# Side-chain replacements in a minibinder against SdhE

The target is the FAD assembly factor SdhE from Pseudovibrio.

Target sequence: MMDQSAQREDQNKNNAMDNRRKRIIFRCHHRGMKEMDIMLGGYVEKHIAQMDDGELDELEVFLQHHDQDLFSWFIGTKPVPDEANTELFQKILNYYKDKTET

Starting binder sequence: SSEEEIEAEVKYLIIKLILLIRRGIQRGRVSRRMRELARRVDEEIAGPSEGYTASYRRRLERLLEALEEVIAED

Structure prediction before any mutation:
């Protein structure tokens, strides 16, 4: 028998990751568009543990955009509207630019 | 192991293709070649049902080479 209940309780007690962050990670990996799954999923896996509640609020709003719009903004084929051209959007772009610059 | 390596390489190529297209667009006027390559990249990323295969990796690698050439020319 696997000890899954104890594992969940230990994770909650250590406060490494709460249910809100877990739901966001799941949503980023299951958007339905491969490009966005890869980009958003990869970003949140690396950064979400360090985000405060305000940053999580911004991320949840950002994730409400349709995948085709997000992709067009990241790739640059459509201009980014003011409501989506946020500090978070720029942080995601910069993260991947640093990762691929070599 | 090789399937996992190909998957990781394909994901890296997809991210690099996205960022290189963005760099090309941000450098100024968007050439007809750049727009066509952006469309071809979008089709390859959205299209394959075969999974993460060596054939898919090679097609993405060729798109990357073409994109680098267009950016270098502009």
């Amino acid at each position: 028998m696997m000890d899954q209940s104890a594992q969940r309780e230990d994770q909650n007690k250590n406060n490494a990751m709460d249910n809100r962050r877990k739901r966001i990670i799941f949503r980023c990996h299951h958007r339905g568009m491969k490009e966005m799954d890869i980009m958003l999923g990869g970003y949140v896996e690396k950064h979400i543990a360090q985000m405060d509640d305000g940053e999580l609020d911004e991320l949840e709003v950002f994730l409400q955009h349709h995948d085709q719009d997000l992709f067009s903004w990241f790739i640059g084929t459509k201009p980014v509207p003011d409501e989506a051209n946020t500090e978070l959007f720029q942080k995601i772009l910069n993260y991947y630019k640093d990762k691929t610059e070599t | 192991s090789s399937e996992e390596e190909i998957e990781a390489e394909v994901k890296y190529l997809i991210i690099k293709l996205i960022l290189l297209i963005r760099r090309g667009i941000q450098r100024g006027r968007v050439s007809r070649r750049m727009r066509e390559l952006a469309r071809r990249v979008d089709e390859e990323i959205a299209g394959p049902s075969e999974g993460y295969t060596a054939s898919y990796r090679r097609r993405l690698e060729r798109l990357l080479e073409a994109l680098e050439e267009v950016i270098a020319e502009d």

All structures and binding outcomes here are predictions drawn from a modelled interface, not measurements.

## Design 1: I14V

In the starting binder, which serves as the first reference, I14 on helix 1 rests against target I38. Shortening it to valine is predicted to boost binding.

V14 keeps the contact with target I38, while binder I18 loses one with target M39. The smaller branched side chain appears sufficient, although the contacts do not explain the gain. This design becomes the reference.

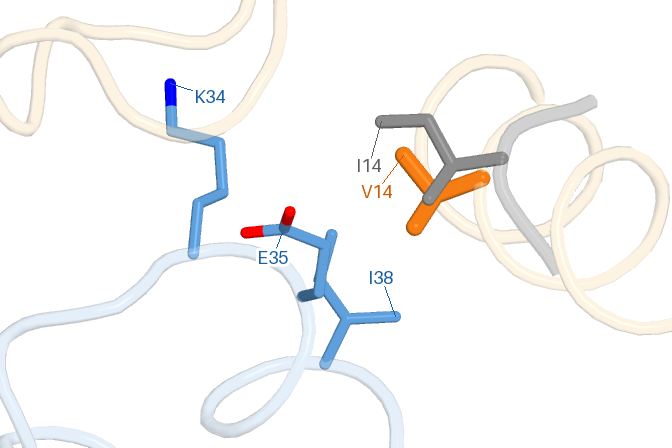
I14V beside target K34, E35 and I38, with the old side chain in gray, the new one in orange and target residues in blue. In every panel, a dashed line is a polar contact in that particular model; a bond that most other predictions lack is treated as absent in the text.

## Design 2: A46T

Binder A46, on helix 2, only grazes target E35. With threonine in its place, predicted binding is much weaker.

The model finds no reliable placement for the binder, so the cause is unclear. The reference keeps A46.

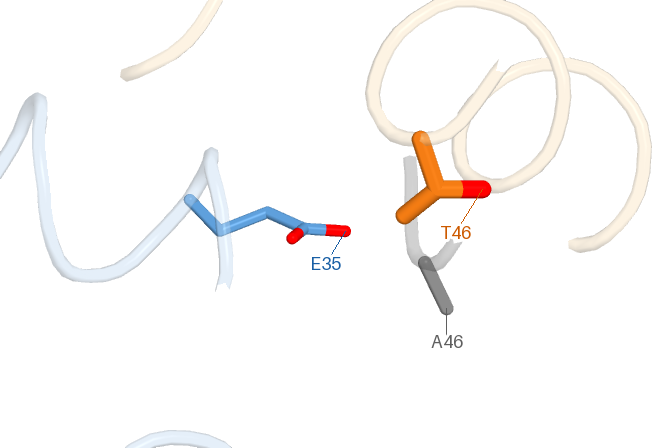
A46T next to target E35.

## Design 3: R23E, A46T and S49L

A46T returns with two other replacements. Binder R23 on helix 1 has no lasting target contact, while A46 and loop residue S49 brush target E35 and K34, respectively. Predicted affinity is essentially unchanged.

T46 now lies against target M33, E35 and F71, with a backbone hydrogen bond to E35, and L49 meets target K34. Binder I45 trades target K34 for F71. Threonine evidently can fit at position 46, which suggests that its effect depends on the surrounding sequence. The reference stays the same.

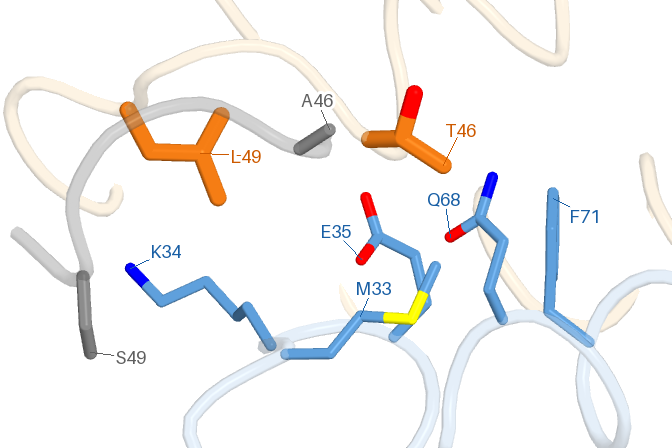
A46T and S49L with target M33, K34, E35, Q68 and F71.

## Design 4: I18E, A46E and E50Q

Binder I18 on helix 1 sits against target E35, F71 and I75. A46 lightly touches target E35, and loop residue E50 has no steady partner. By the model, this design is far less likely to bind.

No dependable complex emerges. A plausible cause is that E18 buries a charge among hydrophobic groups, and both new glutamates could repel target E35. Their separate effects are unknown, and no replacement is kept.

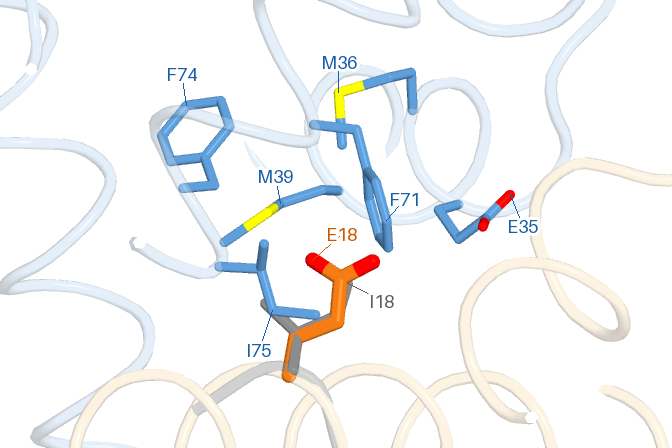
I18E overlaid on the reference pose, with target E35, M36, M39, F71, F74 and I75.

## Design 5: I25S, D42Y and E50T

Binder I25 on helix 1 covers target G76, D42 on helix 2 touches target F71 close to the acidic E35, and E50 makes no regular contact. Predicted affinity decreases sharply.

The binder's position is uncertain. Serine may give up nonpolar contact with the target loop, or tyrosine may be too bulky beside target F71. The reference is retained.

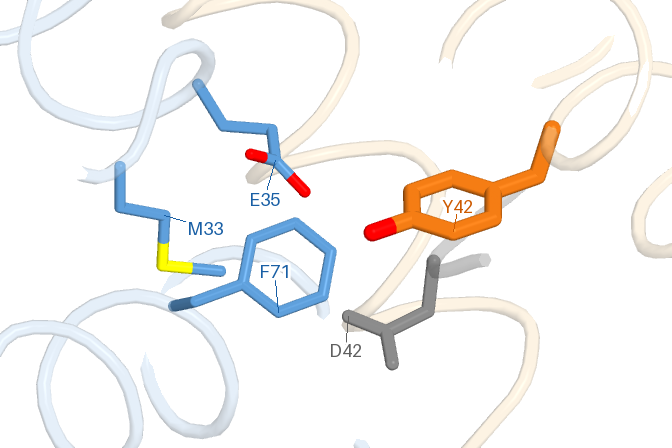
D42Y superimposed on the reference pose, near target M33, E35 and F71.

## Design 6: Y52Q

Binder loop residue Y52 makes only glancing contact with target I38. Its replacement by glutamine is predicted to diminish binding.

Q52 has no persistent target contact. The aromatic ring may shield the edge of the interface or support the binder loop better than a flexible polar side chain does. Y52 stays.

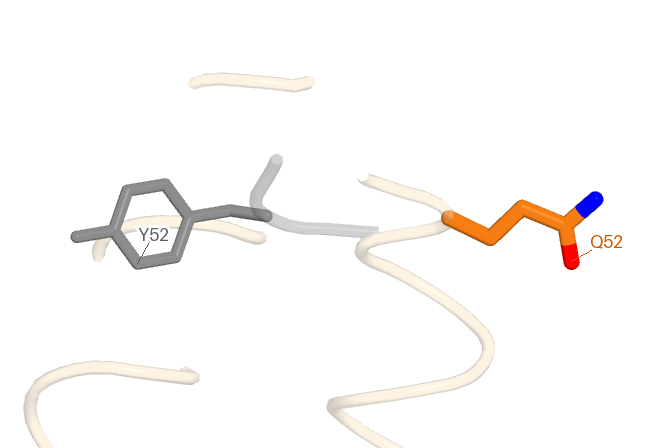
Y52Q with the earlier binder laid onto the new pose and no target residue near enough to draw.

## Design 7: I21Y, I45K and Y56W

These replacements span all three binder helices. I21 contacts target I75, I45 lies along target K34 and E35, and Y56 just reaches target K34. Predicted binding is far weaker.

The model cannot settle on a bound arrangement. Larger rings could crowd the interface, and lysine could be repelled by target K34, but no single replacement can be blamed. All three are dropped.

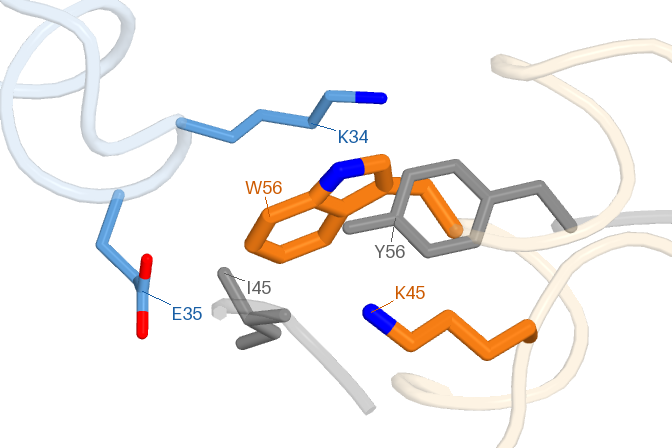
I45K and Y56W overlaid on the reference pose beside target K34 and E35.

## Design 8: I21T, D42V and A46T

In the reference, binder I21 meets target I75, D42 touches target F71 near the like-charged E35, and A46 skims that same glutamate. Together, the replacements are predicted to boost binding greatly.

T21 retains the contact with target I75, while binder V42, I45 and T46 all gather against target F71. Binder I18 loses target E35, and I45 loses target K34. Removing the aspartate probably relieves charge repulsion and gives the target ring a more nonpolar surround, although D42V is not tested alone. A46T, unfavorable by itself in design 2, is again accommodated in combination. This design becomes the reference.

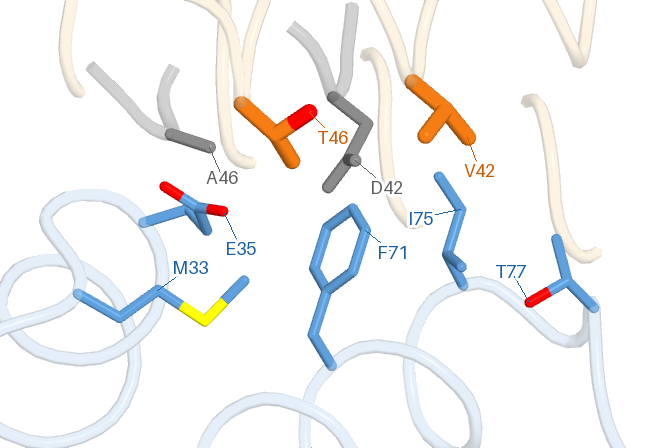
D42V and A46T among target M33, E35, F71, I75 and T77.

## Design 9: L19V, T21L and R22L

On binder helix 1, L19 leans on target Y96 and K97, and T21 on target I75. R22 hydrogen-bonds to the target backbone at W73, F74 and I75 and lies against I75 and L93. The combination is much less likely to bind, by the model.

No credible binding geometry results. Leucine cannot reproduce arginine's side-chain hydrogen bonds, making R22L a likely contributor, though the other replacements may matter too. The reference is unchanged.

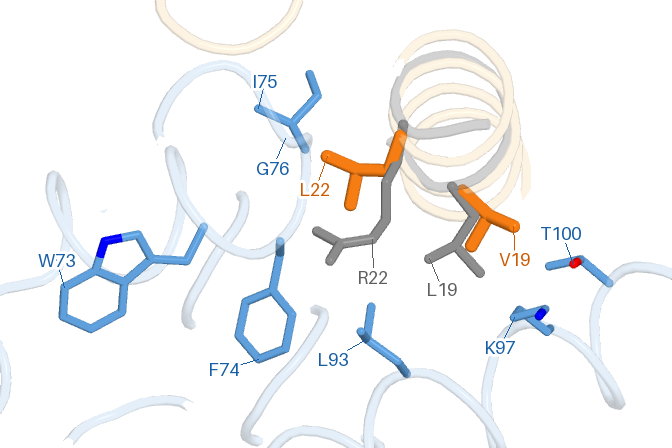
R22L and L19V placed on the reference pose, with target W73, F74, I75, G76, L93, K97 and T100.

## Design 10: L19N, T21V and Y56F

Binder L19 contacts target Y96 and K97, T21 contacts target I75, and Y56 on helix 3 grazes target K34. A large decrease in predicted affinity follows these replacements.

The modelled complex is too uncertain to give contacts. Asparagine may be too short and polar for the surface that leucine covers, and phenylalanine lacks a hydroxyl for hydrogen bonding, which Y56 does with target K34 in the starting binder. Nothing is carried forward.

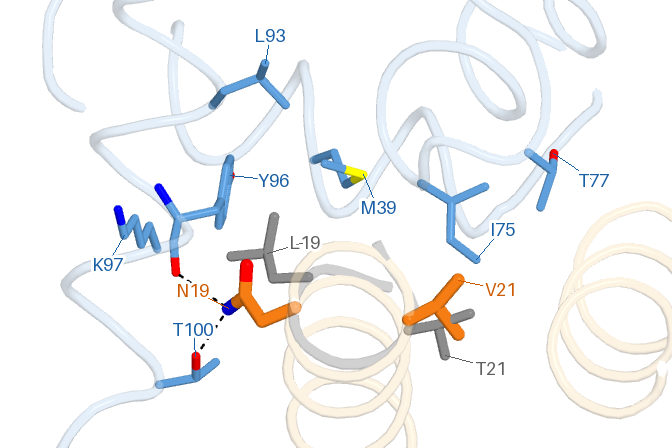
L19N and T21V with target M39, I75, T77, L93, Y96, K97 and T100.

## Design 11: L19I, R23E and I45M

Binder L19 rests on target Y96 and K97, R23 marginally contacts target E101, and I45 adjoins target F71. Predicted binding is stronger with this set.

I19 keeps both partners, E23 brushes target K97, and M45 reaches target E35 as well as F71. Binder I15 gains target M39 and Y52 settles against target I38, although Y12 loses target T100 and R22 comes near the like-charged target K97. Better packing and an acidic group near that lysine may both help, but their shares cannot be separated. This design becomes the reference.

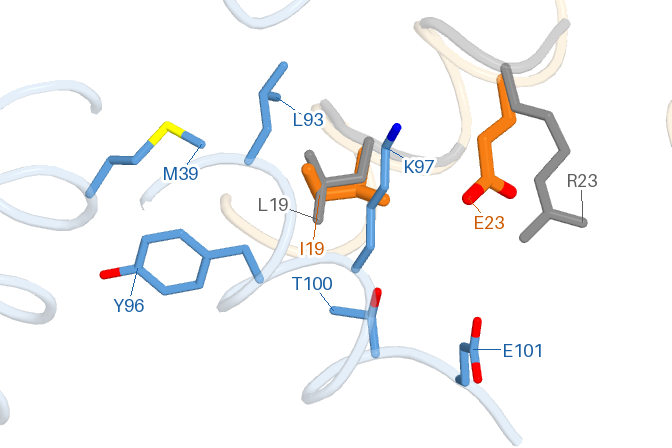
L19I and R23E near target M39, L93, Y96, K97, T100 and E101.

## Design 12: A38V

Binder A38 on helix 2 has no consistent contact with the target. Valine leaves predicted binding about the same.

V38 just reaches target T77, and binder Y12 regains target T100. Meanwhile, binder I25 and Y52 lose target G76 and I38, respectively. These changes may offset one another, and A38 is retained.

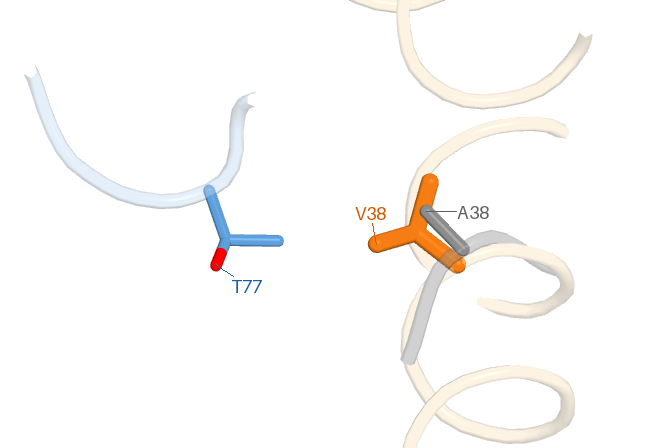
A38V beside target T77.

## Design 13: E5R

Binder E5, early in helix 1, has no stable partner on the target. Reversing its charge has little effect on predicted affinity.

R5 does not engage the target either, probably because the position lies outside the interface. The replacement is not kept.

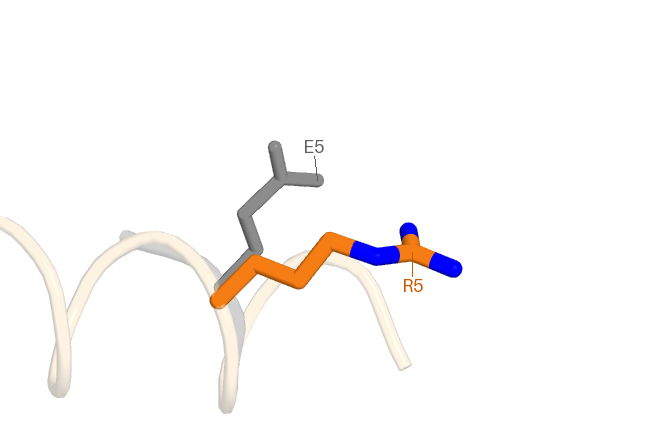
E5R, with no target residue close enough to be shown.

## Design 14: I15N, R22K and Y56W

Binder I15 nestles among target I38, M39 and Y96. R22 hydrogen-bonds to the backbone of target W73 and F74 and contacts I75 and L93, while Y56 lies on target K34 and hydrogen-bonds to E35. The replacements are predicted to diminish binding severely.

The binder shifts. N15 touches only target T100, K22 keeps only target I75, and W56 keeps target K34 without the bond to E35. Binder K11 and V14 leave target I38, and I18 leaves target M39. New contacts from binder M45, T46 and S49 to target E35, Q68 and G32, respectively, apparently cannot compensate for the lost packing and hydrogen bonds. The reference stands.

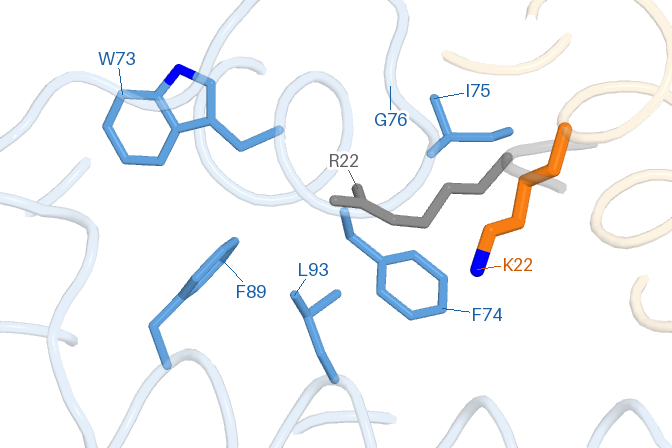
R22K with target W73, F74, I75, G76, F89 and L93.

## Design 15: I15P, R40E and E68R

Binder I15 contacts target I38, M39 and Y96, whereas R40 on helix 2 and E68 on helix 3 have no steady target partners. By the model, this design is about as likely to bind as the reference.

P15 preserves the same contacts, and E40 and R68 remain unengaged. Proline's nonpolar ring may stand in for isoleucine here, even though proline usually strains a helix. None of the replacements is adopted.

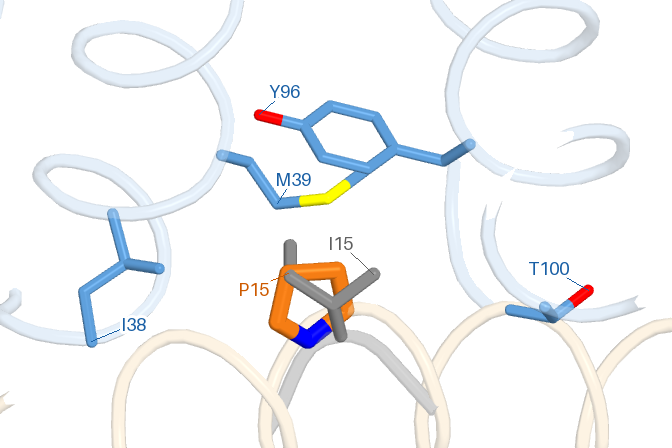
I15P beside target I38, M39, Y96 and T100.

## Design 16: V10T, I15V and I19M

Along binder helix 1, V10 has no lasting target contact, I15 meets target I38, M39 and Y96, and I19 meets target Y96 and K97. Predicted affinity holds roughly level.

T10 stays off the target, V15 loses target I38, and M19 adds target T100. Positions 15 and 19 thus seem to accept some variation in nonpolar shape. The reference is kept.

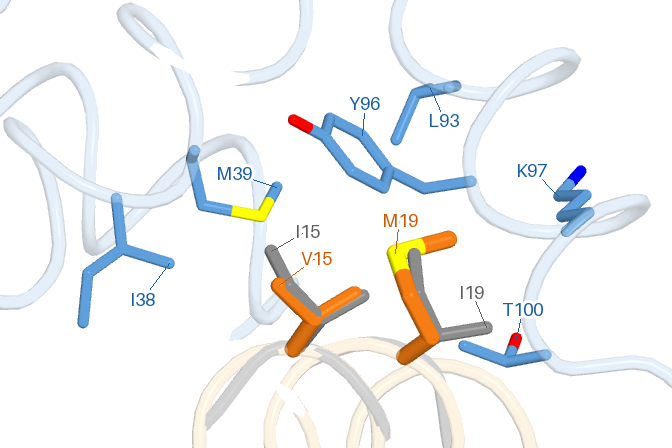
I19M and I15V with target I38, M39, L93, Y96, K97 and T100.

## The best design and what the predictions favor

Design 11 is the best overall, with much stronger predicted binding than the starting binder. It carries I14V, L19I, I21T, R23E, D42V, I45M and A46T.

Final binder sequence: SSEEEIEAEVKYLVIKLIILTREGIQRGRVSRRMRELARRVVEEMTGPSEGYTASYRRRLERLLEALEEVIAED

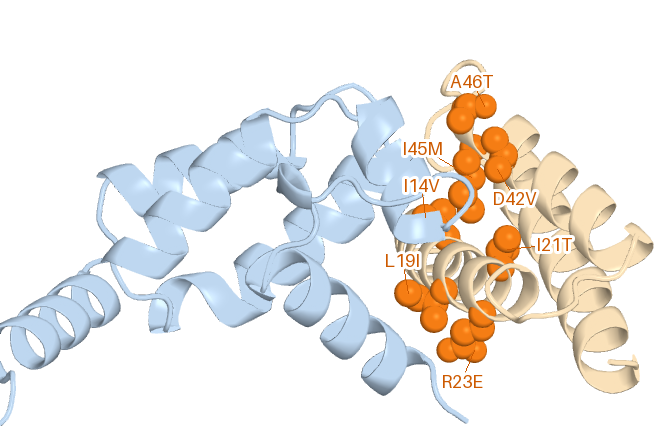
The whole final complex, with the target in pale blue, the binder in pale orange and side chains that differ from the start as orange spheres.

The predictions favor a nonpolar face on binder helix 1, where V14, I15, I18 and I19 cover target I38, M39, F71, F74, I75 and Y96. Binder K11 borders this patch at target I38, and T21 and I25 extend it over target I75 to T77. Arginine appears preferred at position 22, where it hydrogen-bonds to the backbone of target W73 and F74.

On helix 2, the model favors uncharged V42, M45 and T46 together around target F71. Binder S49 and the tyrosines at 52 and 56 complete the interface at target K34, E35 and I38 through hydrogen bonds and aromatic packing.

The predictions argue directly against Y52Q and against A46T on its own. Less certainly, because the evidence comes from combined replacements, they disfavor acidic side chains near target E35, asparagine at binder positions 15 or 19, larger aromatic groups at 21, 42 or 56, and the loss of R22.